# An antibody Fv against a Devosia argininosuccinate lyase

Target, argininosuccinate lyase from Devosia (possibly one domain of it): MNTIIKGGAAALVLLGSALPVAAEDVYFTLYNESNRSLHYFYASPSNSTSWGPDLLRGGYTLRAGYNGTVTIADDSTECYYDFKFIMGDRSETVVNEINICDLGSYTIYD

Starting antibody Fv: VH: QVQLQQSGAELVKPGASVKISCKASGYTFTRYFMNWVKQRPGKGLEWIGQIYPEFDETNYNGKFKGKATLTADKSSSTAYMQFSSLTSEDSAVYFCARLPLRPEDTEAYWGQGTTLTVSS VL: DIQMTQTTSSLSASLGDRVSISCRASQDISNELNWYQQKPDGTVKLLIHYTSNLASGVPSRFSGSGFGTDYSLTITNLEQEDIATYFCQQGKKLPLTFGAGTKLEIK

Predicted complex (target, then binder):
């Protein structure tokens, strides 16, 4: 059981190993503490020019006041991601440079 | 095949209330917003509001807040729009519609329209 | 609210012509622009989603383009069945808003 990053380091903590670093799936809990449902959630490495697919699997929505587990499984070894949220009222929020390697949860507020 | 089937035409007096229905079939009713749109001759199309049936989450055009009430019955896959305190300005054709929300939504569906006539 | 302006209220053209219908938003809508066709019998269908994506079953002689605040619907090789009113609609912000419509007649 490998922990990739603990303690919120700004970059990948490199251990100086000669072994290749395998891309691992990232899991975290997403809390919707807003008063609106979440309909789209996109995430991509901050150095990417394009968004990945919607992370709300199967087109499901995350109800206001609820939480769910999110998986990022894009085979990237990058730790810094941009997030884009699209709410049921069509409002959009982009948050840049989130360290997902040290992320246990993320919360959406009003 | 997706269908939105609306209730029939209504002729009512000023001050009355009316409830228009929209029965959805051919898709998962609870996973899409149902929108309501007003069309008067010469006034174009006005969005009234939307409801997300799974959560009963509504958003209203401010022009219709307090005038229109949107509800949904998940067990019958039917959305409802109720008007109160009707005036002649409410005479119009009203549509229910599933409109695109997400960039990858390539589909929209409209009901056949319900004519409401408010006459003294 | 985002205002949608279709300055041409009616348009008359001949069979086989190319026409373009303009739609302007009062602020940037980031290509979140749809086009609808309303036939004379009142039925409404989606033609174009997200500025340029052709809806299922719509003939390829319909196309959309635009950026920022300025959008257009182009119909080539006009046919009799194209007699209709065409509405643009922005999906960027609530309330959703529509252009006033452009009525197309063939003659």
């Amino acid at each position: 059981m490998n922990t990739i990053i603990k303690g919120g380091a700004a970059a990948l903590v490199l251990l100086g190993s000669a072994l290749p670093v395998a891309a691992e799936d990232v899991y975290f809990t997403l809390y919707n503490e807003s008063n609106r449902s979440l309909h789209y959630f996109y995430a991509s490495p901050s150095n990417s020019t394009s968004w990945g697919p919607d992370l709300l699997r199967g087109g499901y929505t995350l109800r206001a006041g609820y939480n769910g587990t999110v998986t990022i499984a894009d085979d990237s070894t990058e730790c810094y991601y941009d997030f884009k949220f699209i709410m049921g009222d069509r409002s959009e929020t982009v948050v840049n440079e989130i360290n997902i390697c040290d992320l246990g949860s993320y919360t959406i507020y009003d | 095949q997706v269908q939105l089937q609306q209730s029939g035409a209504e002729l009512v007096k000023p001050g009355a209330s009316v409830k228009i229905s929209c029965k959805a079939s051919g898709y998962t009713f609870t996973r899409y917003f149902m929108n309501w749109v007003k069309q008067r001759p010469g006034k174009g199309l006005e969005w009234i509001g939307q409801i997300y049936p799974e959560f009963d989450e509504t958003n209203y055009n401010g022009k219709f807040k307090g005038k229109a009430t949107l509800t949904a019955d998940k067990s019958s896959s039917t959305a409802y729009m109720q008007f109160s305190s009707l005036t002649s300005e409410d005479s119009a054709v009203y549509f229910c519609a599933r409109l695109p929300l997400r960039p990858e939504d390539t589909e929209a569906y409209w009901g056949q329209g319900t004519t409401l006539t408010v006459s003294s | 609210d985002i205002q949608m302006t279709q300055t041409t209220s009616s348009l008359s053209a001949s069979l086989g012509d190319r026409v373009s219908i303009s739609c302007r938003a009062s602020q940037d809508i980031s290509n979140e622009l749809n086009w609808y066709q309303q036939k004379p019998d009142g039925t409404v269908k989606l033609l174009i989603h997200y500025t340029s994506n052709l809806a299922s079953g719509v003939p390829s002689r319909f196309s959309g383009s635009g950026f920022g605040t300025d959008y257009s619907l182009t119909i080539t090789n006009l046919e009799q069945e194209d007699i209709a009113t065409y509405f643009c609609q922005q999906g960027k912000k609530l309330p959703l808003t529509f252009g006033a419509g452009t009525k197309l007649e063939i003659k």

The site combines strand residues, including His39, Tyr40, Tyr42, Ile86 and Arg90, with loops carrying Ser37, Gly58, Thr61, Arg63 and Gly88. The binder's heavy and light chains take the prefixes H: and L:, with sequential numbering along each, and unprefixed residues belong to the target. All structures and binding outcomes here are computed, not measured.

## The heavy-chain loops around Ser37 and His39

Trial 1 swaps H:arginine 31 to glycine, H:phenylalanine 55 to methionine and L:glycine 91 to arginine, leaving the predicted hold on the target far looser than that of the starting design. Originally, H:Arg31 hydrogen-bonds to the Gly58 backbone, H:Phe55 lies against Ser37 and Arg63, and the L:Gly91 backbone bonds to Arg90. A new arginine beside Arg90 could be repelled, but the variant has no reliable pose and no swap can be singled out.

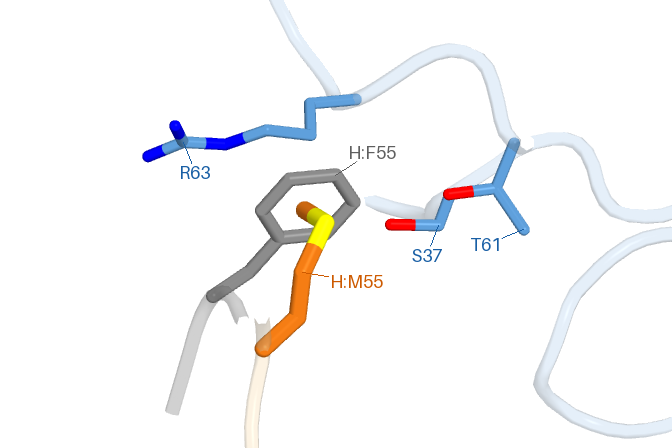
H:phenylalanine 55 to methionine near Ser37, Thr61 and Arg63, with the old side chain gray, the new one orange and target residues blue. The close-ups each come from a single predicted structure, whose polar contacts are dashed; a bond that most other predictions lack is treated as absent in the text.

Trial 2 combines H:arginine 31 to glycine, H:phenylalanine 33 to serine and H:tyrosine 52 to isoleucine. This variant is expected to bind far less tightly than the starting design. It removes two rings that flank His39, with H:Phe33 also touching Gly88 and H:Tyr52 bonding to Thr61. Lost packing is a plausible cause, though the pose is too uncertain to show it.

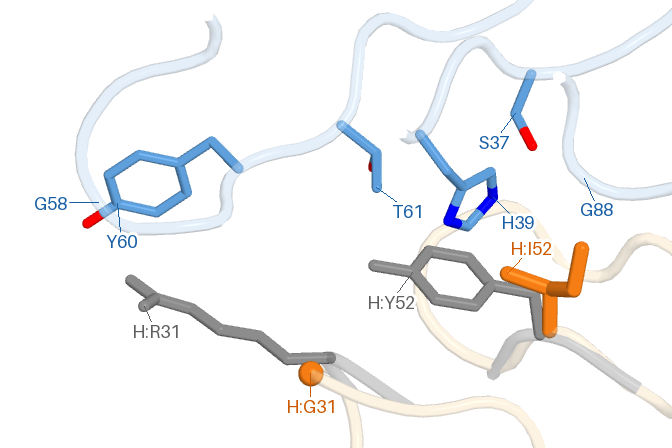
H:tyrosine 52 to isoleucine and H:arginine 31 to glycine near His39, Gly58 and Thr61, with the variant laid onto the earlier design's pose.

In trial 3, with H:phenylalanine 33 to tyrosine, predicted binding worsens. Both rings rest on His39 and Gly88, so the contacts do not explain the loss. The added hydroxyl may shed water without finding a partner.

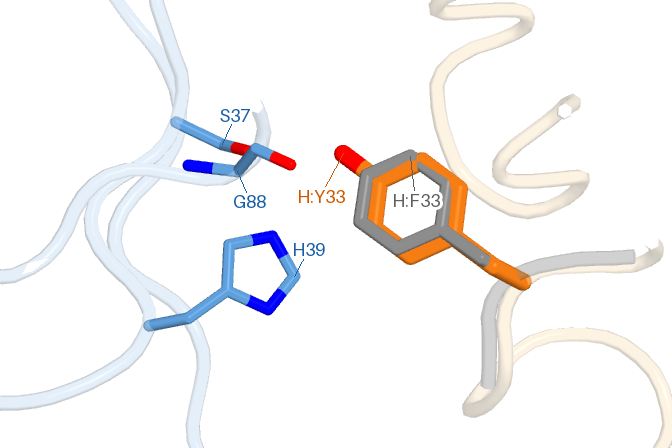
H:phenylalanine 33 to tyrosine beside Ser37, His39 and Gly88.

Trial 4, H:phenylalanine 55 to glutamine, shows a loss of computed affinity against the starting design. Glutamine still touches Arg63 but leaves Ser37, and H:Glu57 also stops packing there. The neutral amide seems to give up the ring's broad surface with nothing in return.

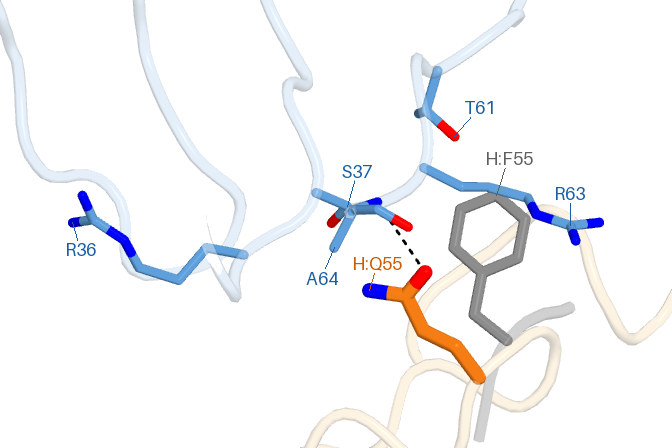
H:phenylalanine 55 to glutamine near Ser37, Thr61 and Arg63.

Trial 5 swaps H:glutamate 57 to aspartate, H:proline 103 to leucine and L:glycine 91 to arginine, and the modelled hold becomes far looser. H:Glu57 normally touches Arg36 and bonds to the side chain and backbone of Ser37, which a shorter acid might not reach, while H:Pro103 sits on Tyr40. No dependable pose emerges. L:Arg91 is shared with trial 1, making it suspect, but it is never tested alone.

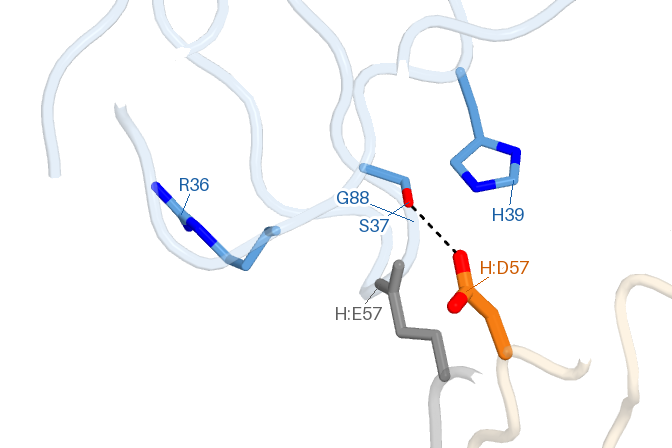
H:glutamate 57 to aspartate near Arg36, Ser37 and His39.

## The third heavy loop at Tyr40

Trial 6, H:aspartate 105 to tryptophan, is predicted to bind less tightly than the starting design. Both residues only graze Tyr40, so the large ring adds little packing. Hydrogen bonds shift elsewhere: H:Gln50 and H:Tyr52 lose theirs to Gly88 and Thr61, while H:Asn59 and H:Leu101 gain bonds to Gly88 and Arg90. These exchanges offer no clear explanation.

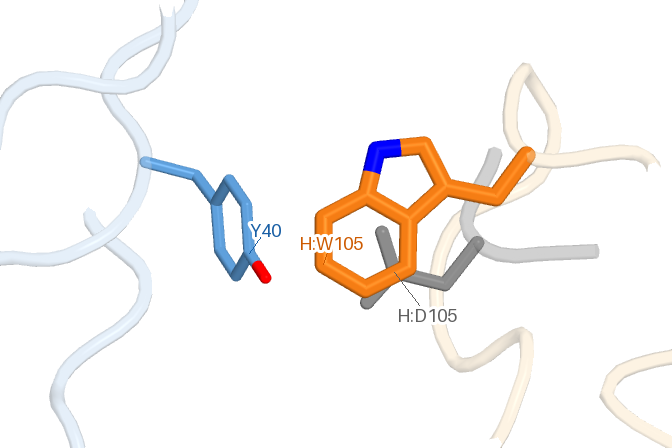
H:aspartate 105 to tryptophan beside Tyr40.

With H:leucine 101 to valine in trial 7, predicted binding holds about level. Leucine touches His39 and Arg90, whereas valine touches Tyr40 and Arg90. The H:Pro100 backbone bond to Arg90 disappears, but so does a close approach of like charges between L:Glu32 and Glu92. Gains and losses may cancel, and the starting design stays the best so far.

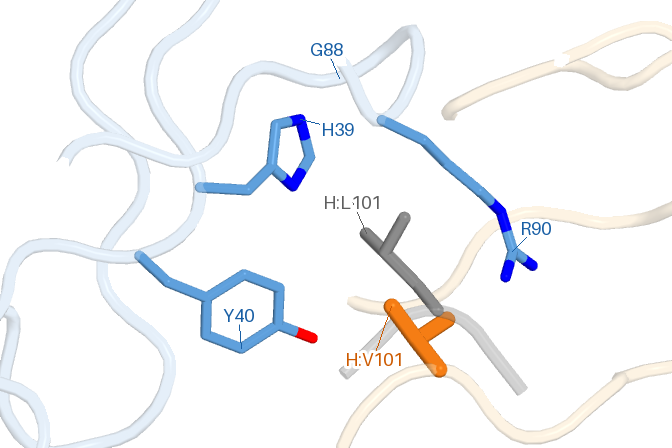
H:leucine 101 to valine among His39, Tyr40, Gly88 and Arg90.

## The edge at Arg63

Trial 8, H:phenylalanine 55 to glutamate, brings a gain in computed affinity and becomes the best design so far. Where the ring only packed, the carboxylate hydrogen-bonds to Ser37 and Thr61 and forms a salt bridge with Arg63. Neighbouring H:Glu54 now pairs with Arg63 too, and H:Tyr52 moves its hydrogen bond from Thr61 to the Gly59 backbone. Since the similarly shaped glutamine fared worse, charge probably makes the difference.

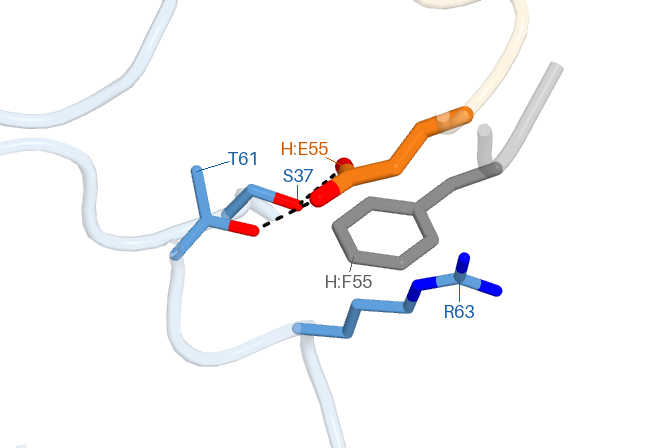
H:phenylalanine 55 to glutamate beside Ser37, Thr61 and Arg63.

Trial 9, H:glutamate 54 to tyrosine, leaves the predicted hold looser than that of the best design so far. The salt bridge to Arg63 gives way to a ring that scarcely reaches it, again suggesting that negative charge suits this edge.

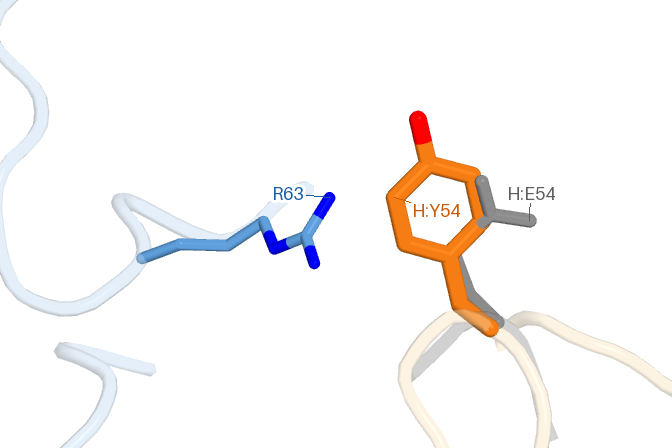
H:glutamate 54 to tyrosine near Arg63.

## The surface between His39 and Arg90

In trial 10, H:leucine 101 to phenylalanine, taken alone, is expected to tighten binding, and it is carried forward alongside H:Glu55. In the preceding design, leucine contributes a backbone bond to Arg90. Phenylalanine spreads across His39, Tyr40, Ile86, Gly88 and Arg90, apparently filling space that leucine and valine leave open. H:Pro100 regains its bond to Arg90 and L:Leu96 packs there again, although L:Glu32 loses a salt bridge to it.

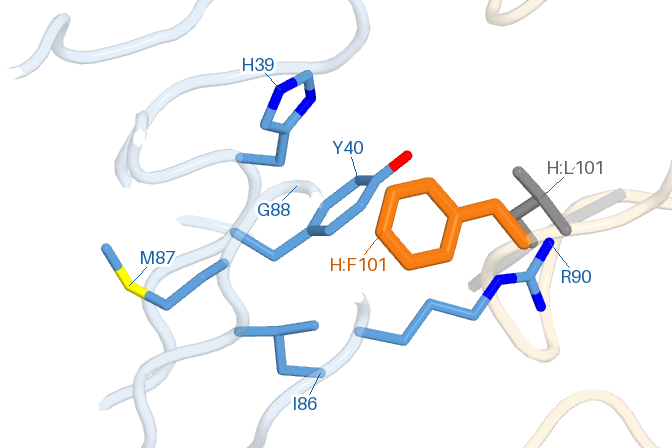
H:leucine 101 to phenylalanine among His39, Tyr40, Ile86, Gly88 and Arg90.

With L:leucine 96 to phenylalanine in trial 11, modelled binding worsens. Leucine lies against Arg90, but the ring makes only glancing contact. H:Pro100 loses its bond to Arg90, and new links to that residue from H:Phe101 and L:Glu32 apparently fail to compensate. A rigid ring may fit this spot poorly.

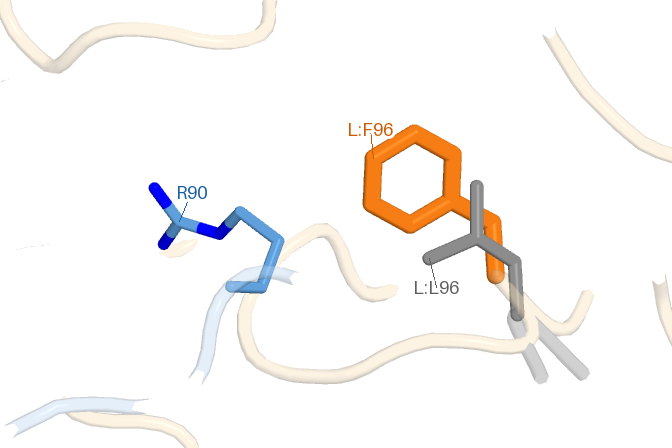
L:leucine 96 to phenylalanine beside Arg90.

Trial 12 combines H:phenylalanine 101 to histidine, H:arginine 102 to aspartate and L:glycine 91 to proline, and computed affinity falls below that of the best design so far. The smaller, more polar histidine keeps only Arg90 from the ring's contacts. H:Asp102 leaves Tyr40 and finds no lasting partner, while L:Pro91 preserves the backbone bond to Arg90. Reduced packing is a likely cause, though the swaps cannot be separated.

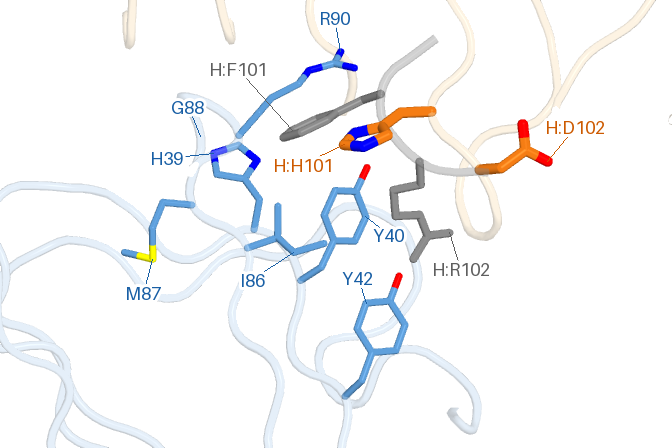
H:phenylalanine 101 to histidine and H:arginine 102 to aspartate near His39, Tyr40, Ile86 and Arg90.

## Across the site, from Thr61 to Tyr40

Trial 13 swaps H:glutamate 55 to tryptophan, H:glutamate 104 to tyrosine and L:leucine 96 to phenylalanine, leaving the predicted hold far looser. Tryptophan touches Arg63 but forfeits the bonds to Ser37 and Thr61. H:Tyr104 trades a hydrogen bond to Tyr42 for packing on Tyr40 and Asp54. L:Phe96 does contact Arg90 here, though it was unfavorable alone. Bulk seems a poor replacement for these polar bonds.

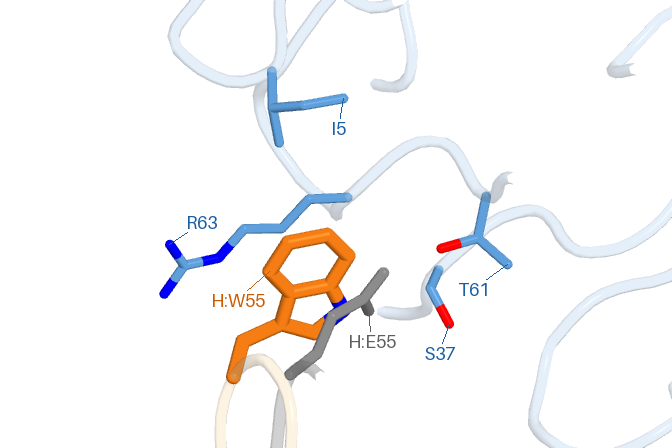
H:glutamate 55 to tryptophan near Ser37, Thr61 and Arg63.

Trial 14 combines H:glutamate 55 to phenylalanine, H:proline 100 to isoleucine and H:phenylalanine 101 to tyrosine. The variant is expected to bind far less tightly than the best design so far. H:Phe55 replaces hydrogen bonds with packing, and H:Ile100 keeps the backbone bond to Arg90. H:Tyr101 bonds to the backbones of Met87 and Gly88 but no longer packs on Ile86 or Gly88. The contacts hardly explain so large a drop, although losing proline may loosen the loop.

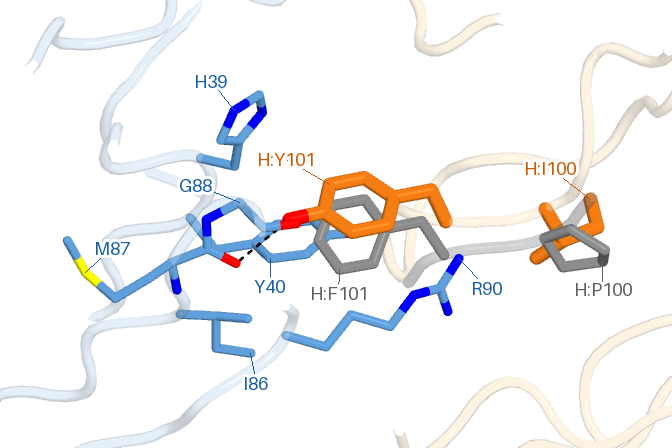
H:phenylalanine 101 to tyrosine and H:proline 100 to isoleucine near Ile86, Met87, Gly88 and Arg90.

In trial 15, with H:tyrosine 52 to isoleucine, predicted binding worsens sharply. Tyrosine covers His39 and Thr61 and bonds to the Gly59 backbone, whereas isoleucine just brushes His39. H:Glu55 also loses its bond to Ser37. A branched side chain probably cannot supply the ring's reach and flat face, which may also bear on trial 2.

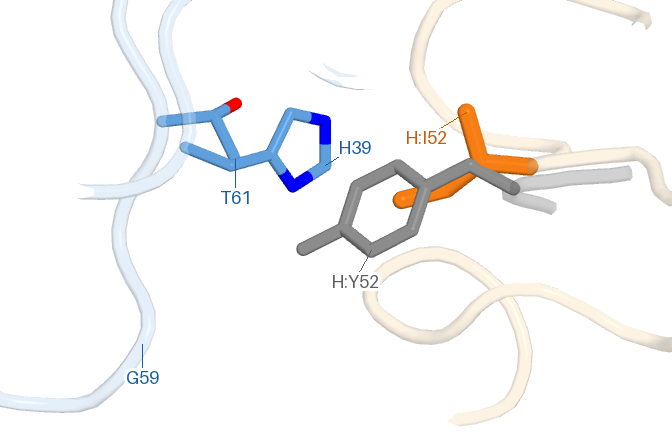
H:tyrosine 52 to isoleucine near His39, Gly59 and Thr61.

Trial 16 swaps H:tyrosine 52 to phenylalanine, H:glutamate 55 to phenylalanine and H:arginine 102 to proline. Compared with the best design so far it gains computed affinity, and all three swaps are kept. H:Phe52 gives up the Gly59 bond but still covers His39 and Thr61, suggesting that the ring matters more than the hydroxyl. H:Phe55 exchanges hydrogen bonds for packing across Ser37, Thr61 and Arg63, while H:Glu57 gains contact with Arg36 and a bond to the Ser37 backbone. H:Pro102 touches Tyr40 more lightly than arginine did but may stiffen the loop. No single swap can take the credit.

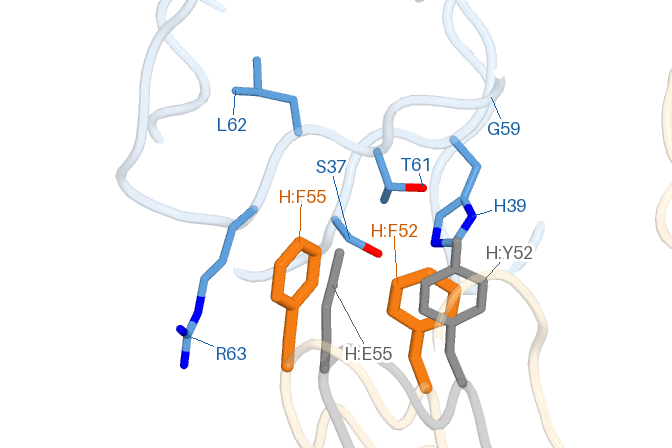
H:glutamate 55 to phenylalanine and H:tyrosine 52 to phenylalanine near Ser37, His39, Thr61 and Arg63.

## What the site asks of a binder

The overall best design, from trial 16, is predicted to bind far better than the start, with a confidently modelled interface. It differs by H:Phe52, H:Phe101 and H:Pro102, since H:55 has returned to phenylalanine.

Final sequence: VH: QVQLQQSGAELVKPGASVKISCKASGYTFTRYFMNWVKQRPGKGLEWIGQIFPEFDETNYNGKFKGKATLTADKSSSTAYMQFSSLTSEDSAVYFCARLPFPPEDTEAYWGQGTTLTVSS VL: DIQMTQTTSSLSASLGDRVSISCRASQDISNELNWYQQKPDGTVKLLIHYTSNLASGVPSRFSGSGFGTDYSLTITNLEQEDIATYFCQQGKKLPLTFGAGTKLEIK

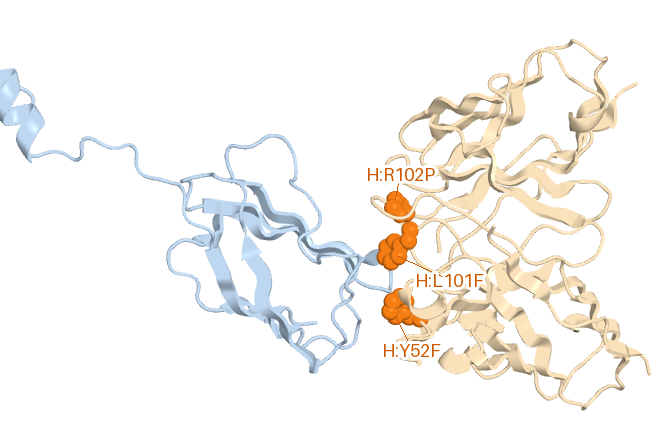
The whole final complex, with the target pale blue, the binder pale orange and side chains that differ from the start as orange spheres.

The predictions favor aromatic rings around His39: phenylalanine at H:33, phenylalanine or tyrosine at H:52, and phenylalanine at H:101 reaching toward Tyr40, Ile86 and Arg90. Near Arg63 they favor glutamate at H:54 and either glutamate or phenylalanine at H:55, depending on the accompanying swaps. The best model also keeps H:Glu57 on Ser37, H:Glu104 on Tyr42, and Arg90 held by L:Leu94, L:Leu96 and the backbones of H:Pro100 and L:Gly91.

They disfavor isoleucine at H:52, glutamine at H:55, tyrosine at H:33 or H:54, and larger rings at H:105 or L:96. Arginine at L:91 and polar rings at H:101 also look risky, although they appear only in combinations.